Nanobody mutations against the ADP-ribose pyrophosphatase YjhB

The target is YjhB, a NUDIX-family ADP-ribose pyrophosphatase from Marininema mesophilum, possibly represented here by one domain. The site combines its N-terminal segment, a loop leading into a helix, and neighbouring strands rich in hydrophobic side chains.

Target sequence: MGVSVPWPILVKGVLLVGGKVLLLRNERGELELPGGRLEIGESPEKCLLRKIHGETQLSCVISTPPVDAWVFEGLPGREVFIVTYHCKCFDLSLLRVSDEHQEYSLISLGELDRKDLPEGYRRGILRAAKLETG

Starting nanobody: QVQLVESGGGLVQAGGSLRLSCAASGSISGFSIMGWYRQAPGKQRELVAAIFSLDITKYADSVKGRFTISRDNAKNTVYLQMNSLKPGDTAVYYCNLIALSSAGTEAYWGQGTQVTVSS

The two are predicted to dock like this:
């Protein structure tokens, strides 16, 4: 008998390019980090590689441990765990311009105080950015 | 595999306190999230509190300020200090561990411990 996860777990990746973070716009018009739902038995790395490649054509690796986690309620009664990882992508030449239902933005770390960016994502981005100082 | 054993439940009068413990047995490596969920009869299981590290916690709004989650990583044990208990806190409380590792993601549940708060 398999053991089910009680809530969906989303894994999200912080990709920093020249002091800017890669964000995607979802169907509700909100900015979110690339990534998606973690399947049972799937590692966070495999999930992020699969989702980020599908969303952006980029191939990335993650740093462990995750930099943040939080509970997000996007719709009433619909809570998800979001686990945020710092990611590195080394071949940015493959970044595709968005298709019609998916846009990307490179947003400066100084410009993250926005209504269309949930606080949990902002917090995770800033935590990941600290790992790149040095 | 990992087994989770809860203890500390029981019957308590409103306004009282209980401390739940959940000990994880077996090998746990890598990052994990531990937490407490509860389920009252006829209701959906809900998160009560979760802990990722000593300074990163999440609480249900209904328990903020009354409940405190803590974790002893050396003993692989999570605790829930429940103060100012109300009859609405009556439920079966379940310990949960979610292991996130490069080998895969696994979730484990305890068998539950009953907390009953009398008025």
């Amino acid at each position: 008998m398999g053991v089910s996860v009680p809530w969906p777990i989303l894994v999200k990746g912080v990709l920093l390019v020249g002091g800017k973070v890669l964000l995607l716009r979802n169907e509700r018009g909100e900015l979110e980090l690339p990534g998606g739902r973690l399947e049972i038995g799937e590692s966070p790395e495999k999930c992020l590689l699969r989702k980020i490649h599908g969303e952006t054509q980029l191939s990335c690796v993650i740093s462990t441990p995750p930099v943040d986690a939080w509970v997000f309620e996007g719709l009433p009664g619909r809570e998800v765990f979001i686990v945020t990882y710092h990611c590195k992508c080394f071949d940015l030449s493959l970044l595709r311009v968005s298709d019609e239902h998916q846009e990307y933005s490179l947003i400066s770390l100084g410009e993250l105080d926005r209504k269309d960016l949930p606080e949990g994502y902002r917090r995770g981005i800033l935590r990941a950015a600290k790992l790149e100082t040095g | 595999q990992v087994q989770l054993v809860e203890s500390g439940g029981g019957l308590v009068q409103a306004g009282g306190s209980l401390r739940l413990s959940c000990a994880a047995s077996g090998s746990i490596s890598g990052f994990s999230i531990m937490g407490w969920y509860r389920q009252a009869p006829g209701k959906q299981r809900e998160l009560v509190a979760a802990i990722f590290s000593l300074d990163i916690t999440k609480y249900a709004d209904s328990v903020k300020g009354r409940f405190t989650i803590s974790r002893d990583n050396a003993k692989n044990t999570v605790y829930l200090q429940m103060n100012s208990l109300k009859p609405g806190d009556t439920a079966v409380y379940y310990c949960n561990l979610i292991a996130l590792s490069s080998a895969g993601t696994e979730a484990y549940w305890g068998q539950g411990t009953q907390v009953t708060v009398s008025s």

All structures and binding effects here are computed estimates that would need experimental confirmation. Numbering runs sequentially along each chain rather than following an antibody scheme. Every mutation is in the nanobody, and each candidate is compared with the parent sequence, meaning the best design so far.

1. As a variant of the parent sequence, Ile98→Tyr is predicted to be a stronger binder. In CDR3, isoleucine packs against target Pro6 and Ile9. Tyrosine keeps Ile9, reaches Phe81 and hydrogen-bonds to the Trp7 backbone, so its length and polar tip plausibly help in this pose. The mutation is carried forward.

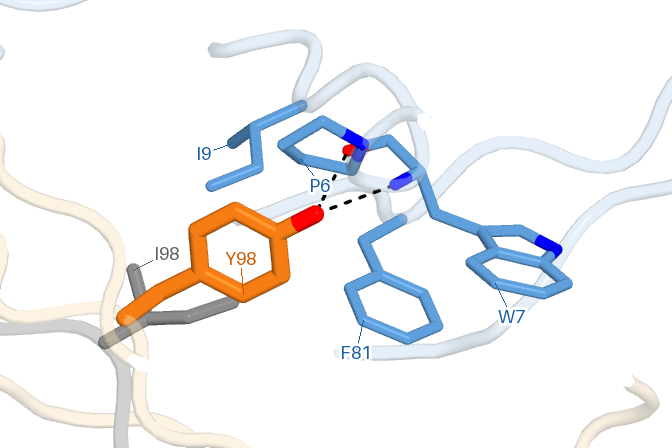
Ile98→Tyr near target Pro6, Trp7, Ile9 and Phe81, with the old side chain gray, the new one orange and target residues blue. These views use one predicted model apiece and draw its polar contacts as dashes; only those that persist from model to model count as bonds in the text.

2. Following Ser29→Phe + Phe31→Tyr, the nanobody is expected to bind much less tightly. Within CDR1, Ser29 has no steady target contact, while Phe31 rests on target Pro66 and Val83. The candidate yields no reliable pose, and this pair alone cannot show which mutation is responsible.

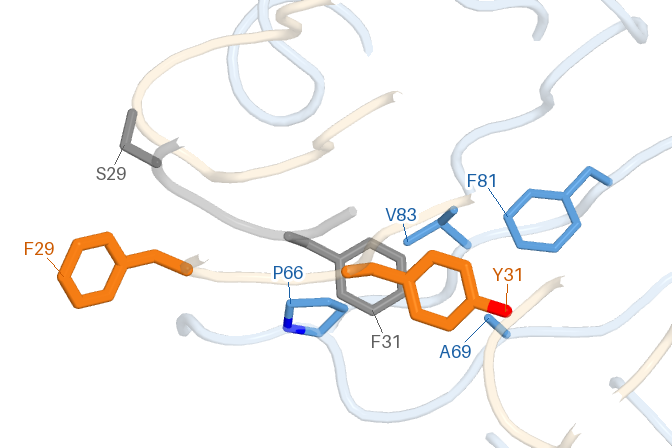
Ser29→Phe + Phe31→Tyr with target Pro66, Ala69, Phe81 and Val83.

3. With Phe31→Tyr alone, predicted affinity falls sharply, again without a dependable pose. One added hydroxyl is therefore enough to unsettle this parent. It may be hard to accommodate beside target Pro66 and Val83 in the present arrangement.

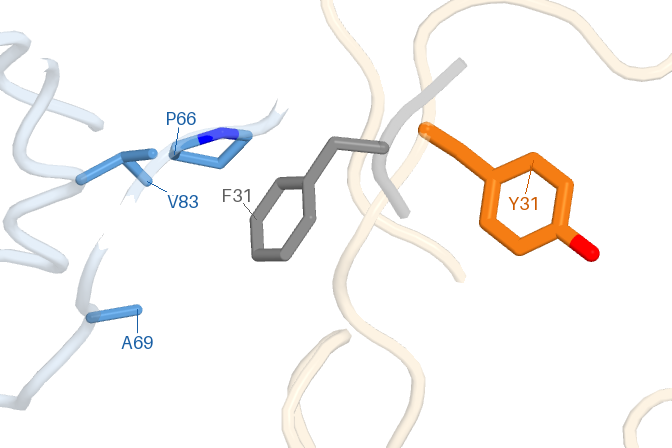
Phe31→Tyr laid onto the parent pose, with target Pro66, Ala69 and Val83.

4. Against the target, the Ile33→Phe form is predicted to perform far worse than the parent sequence. This CDR1 isoleucine lies against target Phe81, and its replacement leaves the complex uncertain. A rigid ring may be too bulky for the space.

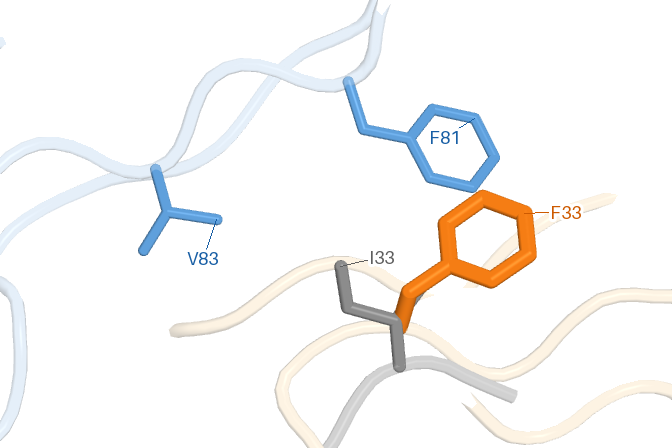
Ile33→Phe laid onto the parent pose, with target Phe81 and Val83.

5. The computed change in binding for Phe31→Tyr + Thr57→Val is a large decrease. Thr57, in CDR2, makes no lasting target contact, and no credible pose emerges. Valine evidently does not offset the trouble that Tyr31 causes in this parent.

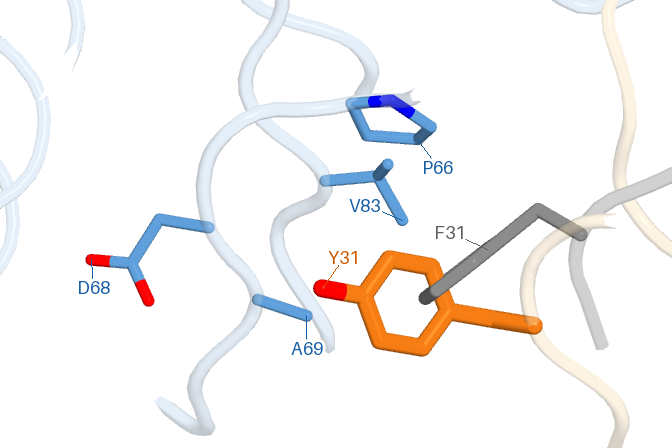
Phe31→Tyr with target Pro66, Asp68, Ala69 and Val83.

6. Leu100→Asp + Ser101→Asn renders the nanobody far less potent at binding in the prediction, with no settled pose. In CDR3, Leu100 nestles among target Ile9, Leu38, Pro44 and Val83, while Ser101 only grazes Ser43 and Pro44. Burying a charge in that hydrophobic patch is the likely cost, though neither mutation is tested alone.

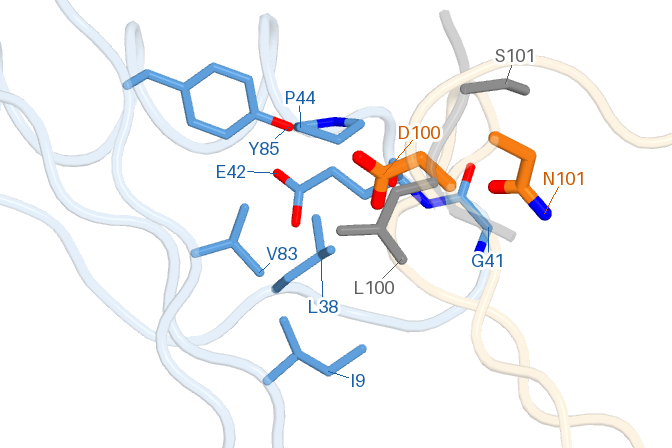
Leu100→Asp + Ser101→Asn laid onto the parent pose, with target Ile9, Leu38, Pro44 and Val83.

7. As a variant of the parent sequence, Ser101→Trp is predicted to be about equally effective. Serine's glancing contact gives way to a ring with no steady partner. The pose shifts, gaining contacts with target Ser4, Pro6 and Trp7 while losing others with Trp7, Trp70 and Val71. These may roughly cancel, and the parent stays.

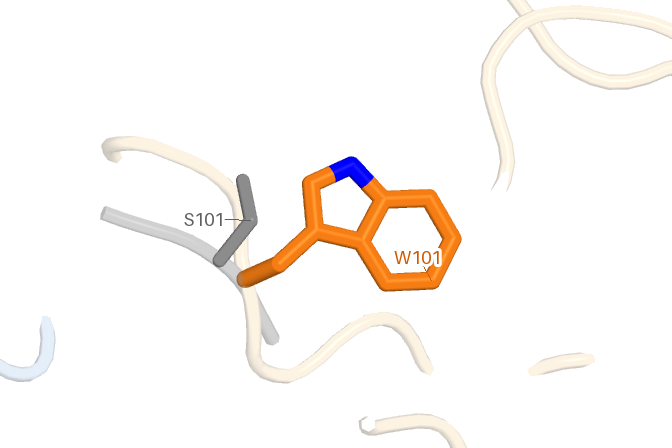
Ser101→Trp with the old binder laid onto the new pose and no target residue close enough to draw.

8. Following Phe52→His, the nanobody is expected to bind much less tightly. This CDR2 phenylalanine covers target Ala69 and Trp70, whereas histidine gives no trustworthy pose. A smaller, more polar ring probably suits that nonpolar surface poorly.

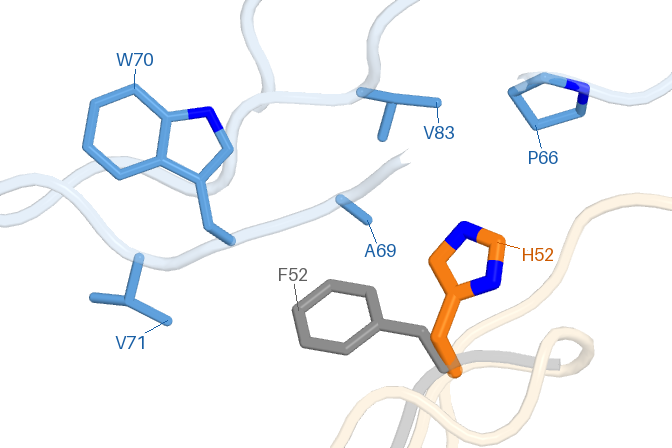
Phe52→His laid onto the parent pose, with target Ala69, Trp70 and Val71.

9. With Leu54→Ile, predicted affinity stays about where it was. The CDR2 leucine touches target Val67, and isoleucine lets that contact go, suggesting it contributes little. The parent is unchanged.

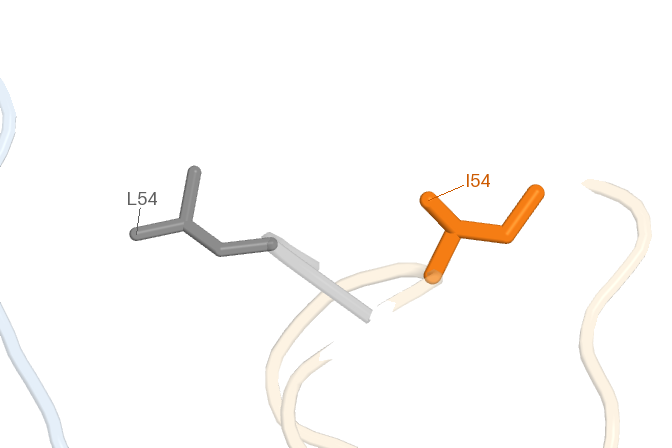
Leu54→Ile with the old binder laid onto the new pose and no target residue close enough to draw.

10. Against the target, the Phe31→Tyr + Leu54→Lys form is predicted to perform far better than the parent sequence. Tyr31 keeps target Pro66 and Val83 and adds Asp68 and Ala69, while Lys54 gives up Val67 and finds no steady partner. The pose shifts much as in candidate 7: binder Ile33 meets target Trp7, binder Leu47 meets target Pro6, and binder Tyr37 hydrogen-bonds to the target Ser4 backbone. Since Tyr31 fares badly alongside Leu54, lysine may permit an arrangement that accommodates it, though Lys54 is untested alone. Both mutations are carried forward.

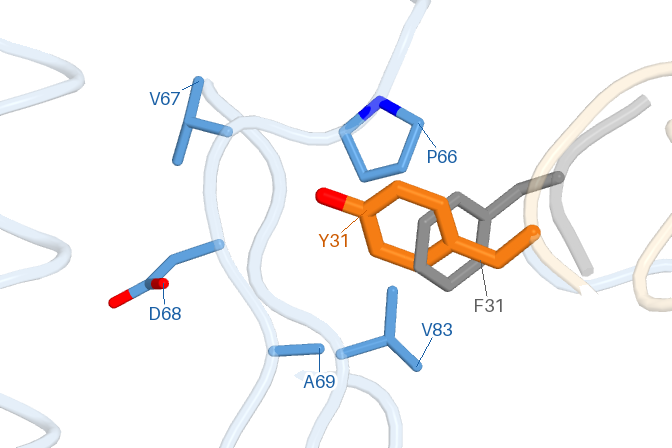
Phe31→Tyr with target Pro66, Val67, Asp68, Ala69 and Val83.

11. The computed change in binding for Ser29→Phe + Thr57→Val is essentially none. Position 29 still lacks a steady contact, and valine brushes target Trp7 just as threonine does. Elsewhere, binder Ser102 trades its hydrogen bond to target Glu45 for one between their backbones. Neither mutation is kept.

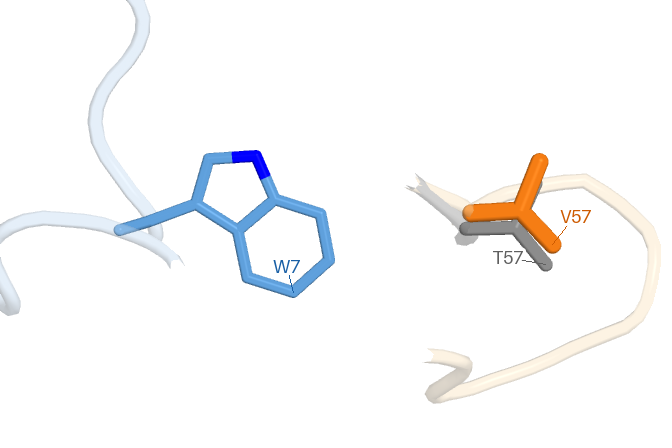
Thr57→Val beside target Trp7.

12. Thr57→Val + Tyr98→Ile renders the nanobody more potent at binding in the prediction. Val57 again only skims target Trp7, and the restored Ile98 keeps Val5 but loses Ile9. Nearby, binder Ser102 gains a backbone hydrogen bond to target Ser43, while binder Thr105 adds target Ile40 and now pairs backbones with Gly41. Tyrosine has already lost its Trp7 hydrogen bond in the shifted pose, so a smaller residue may let CDR3 settle better, though neither mutation is isolated. Both are carried forward.

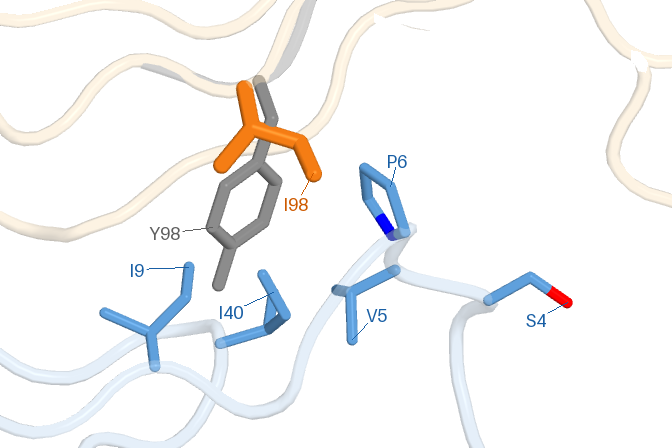
Tyr98→Ile with target Ser4, Val5, Pro6, Ile9 and Ile40.

13. As a variant of the parent sequence, Tyr31→Gln + Thr105→Trp is predicted to be a much weaker binder. Glutamine retains only target Pro66. In CDR3, tryptophan adds packing against target Val3, Val5 and Ile9 but forfeits threonine's hydrogen bonds to the Gly41 and Glu42 backbone. Either loss could matter, and the extra hydrophobic contact does not compensate.

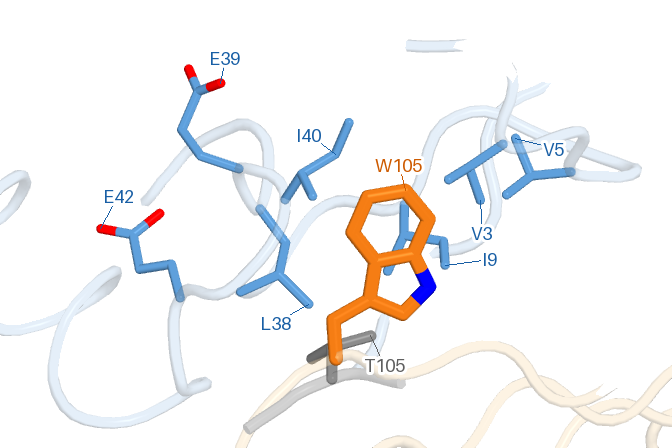
Thr105→Trp with target Val3, Val5, Ile9, Leu38, Ile40 and Glu42.

14. Following Tyr31→Asn, the nanobody is expected to bind much less tightly. Asparagine holds on to target Pro66 but loses Asp68, Ala69 and Val83. This single mutation suggests that a short polar side chain cannot replace the ring's broad coverage.

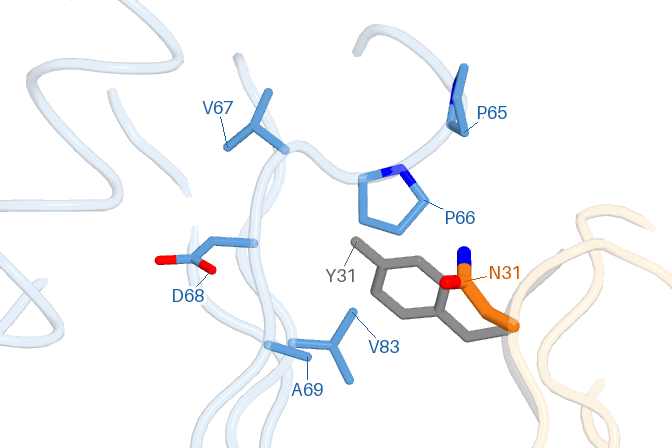
Tyr31→Asn with target Pro66, Asp68, Ala69 and Val83.

15. With Tyr31→Phe + Lys58→Phe, predicted affinity falls steeply. Phe31 reaches only target Pro65 and Pro66. In CDR2, Lys58 lies along target Trp7 and hydrogen-bonds to the Pro6 backbone; phenylalanine cannot make that bond and meets Val71 instead. The pose moves, losing further N-terminal contacts, and the mutations' effects cannot be separated.

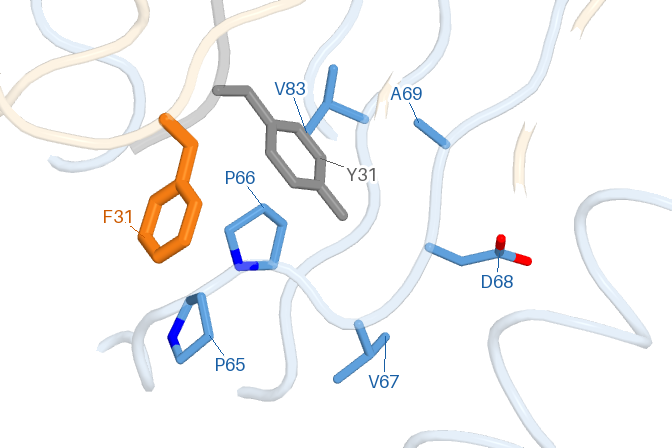
Tyr31→Phe with target Pro65, Pro66, Asp68, Ala69 and Val83.

16. Against the target, the Lys58→Ile + Ser101→Trp form is predicted to perform far worse than the parent sequence. Ile58 exchanges target Pro6 and Trp7 for Trp70, Val71 and Phe81, and the shift pulls binder Tyr31 off target Ala69 and Val83. Trp101 remains peripheral and is neutral in an earlier parent, making the loss of lysine the likelier cause.

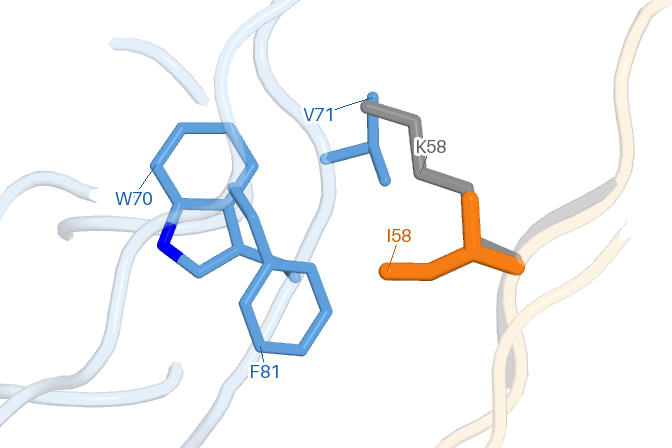
Lys58→Ile with the old binder laid onto the new pose, beside target Trp70, Val71 and Phe81.

17. The computed change in binding for Ile33→Leu + Lys58→Phe is a large decrease. Leu33 keeps target Phe81 but loses Trp7, and Phe58 again moves to target Val71. Neither is isolated, but every candidate replacing Lys58 shifts and fares badly, suggesting that lysine anchors this pose.

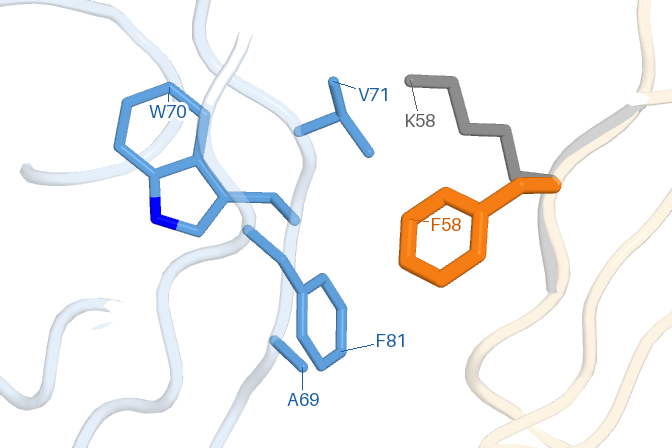
Lys58→Phe with the old binder laid onto the new pose, beside target Ala69, Trp70, Val71 and Phe81.

The best design overall is candidate 12, which differs from the start by Phe31→Tyr + Leu54→Lys + Thr57→Val. It is predicted to bind far better than the starting nanobody, and its interface is modelled with confidence.

Final nanobody: QVQLVESGGGLVQAGGSLRLSCAASGSISGYSIMGWYRQAPGKQRELVAAIFSKDIVKYADSVKGRFTISRDNAKNTVYLQMNSLKPGDTAVYYCNLIALSSAGTEAYWGQGTQVTVSS

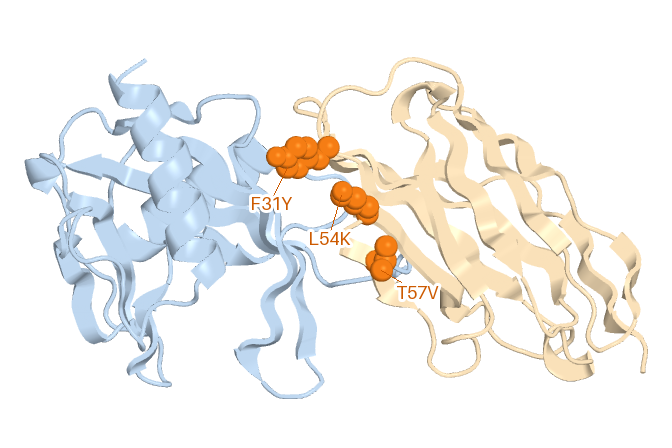
The final complex, with the target pale blue, the nanobody pale orange and side chains that differ from the start as orange spheres.

The predictions favor a binder that covers the target's hydrophobic strands while hydrogen-bonding to its loops. Binder position 31 suits tyrosine, spanning target Pro66, Asp68, Ala69 and Val83, when Lys54 accompanies it. Binder Ile33 and Phe52 supply nonpolar packing around target Phe81, and binder Lys58 offers both a long chain for target Trp7 and a donor for the Pro6 backbone. In CDR3, the models favor compact Ile98 in the final pose, with small polar Ser102 and Thr105 bonding along target Gly41 to Glu45. Binder positions 29 and 101 offer little direct contact.

The changes to avoid are glutamine or asparagine at binder position 31, phenylalanine at 33 and histidine at 52. On evidence from paired mutations only, the predictions also disfavor a charge at 100, a bulky ring at 105 and hydrophobic replacements for Lys58.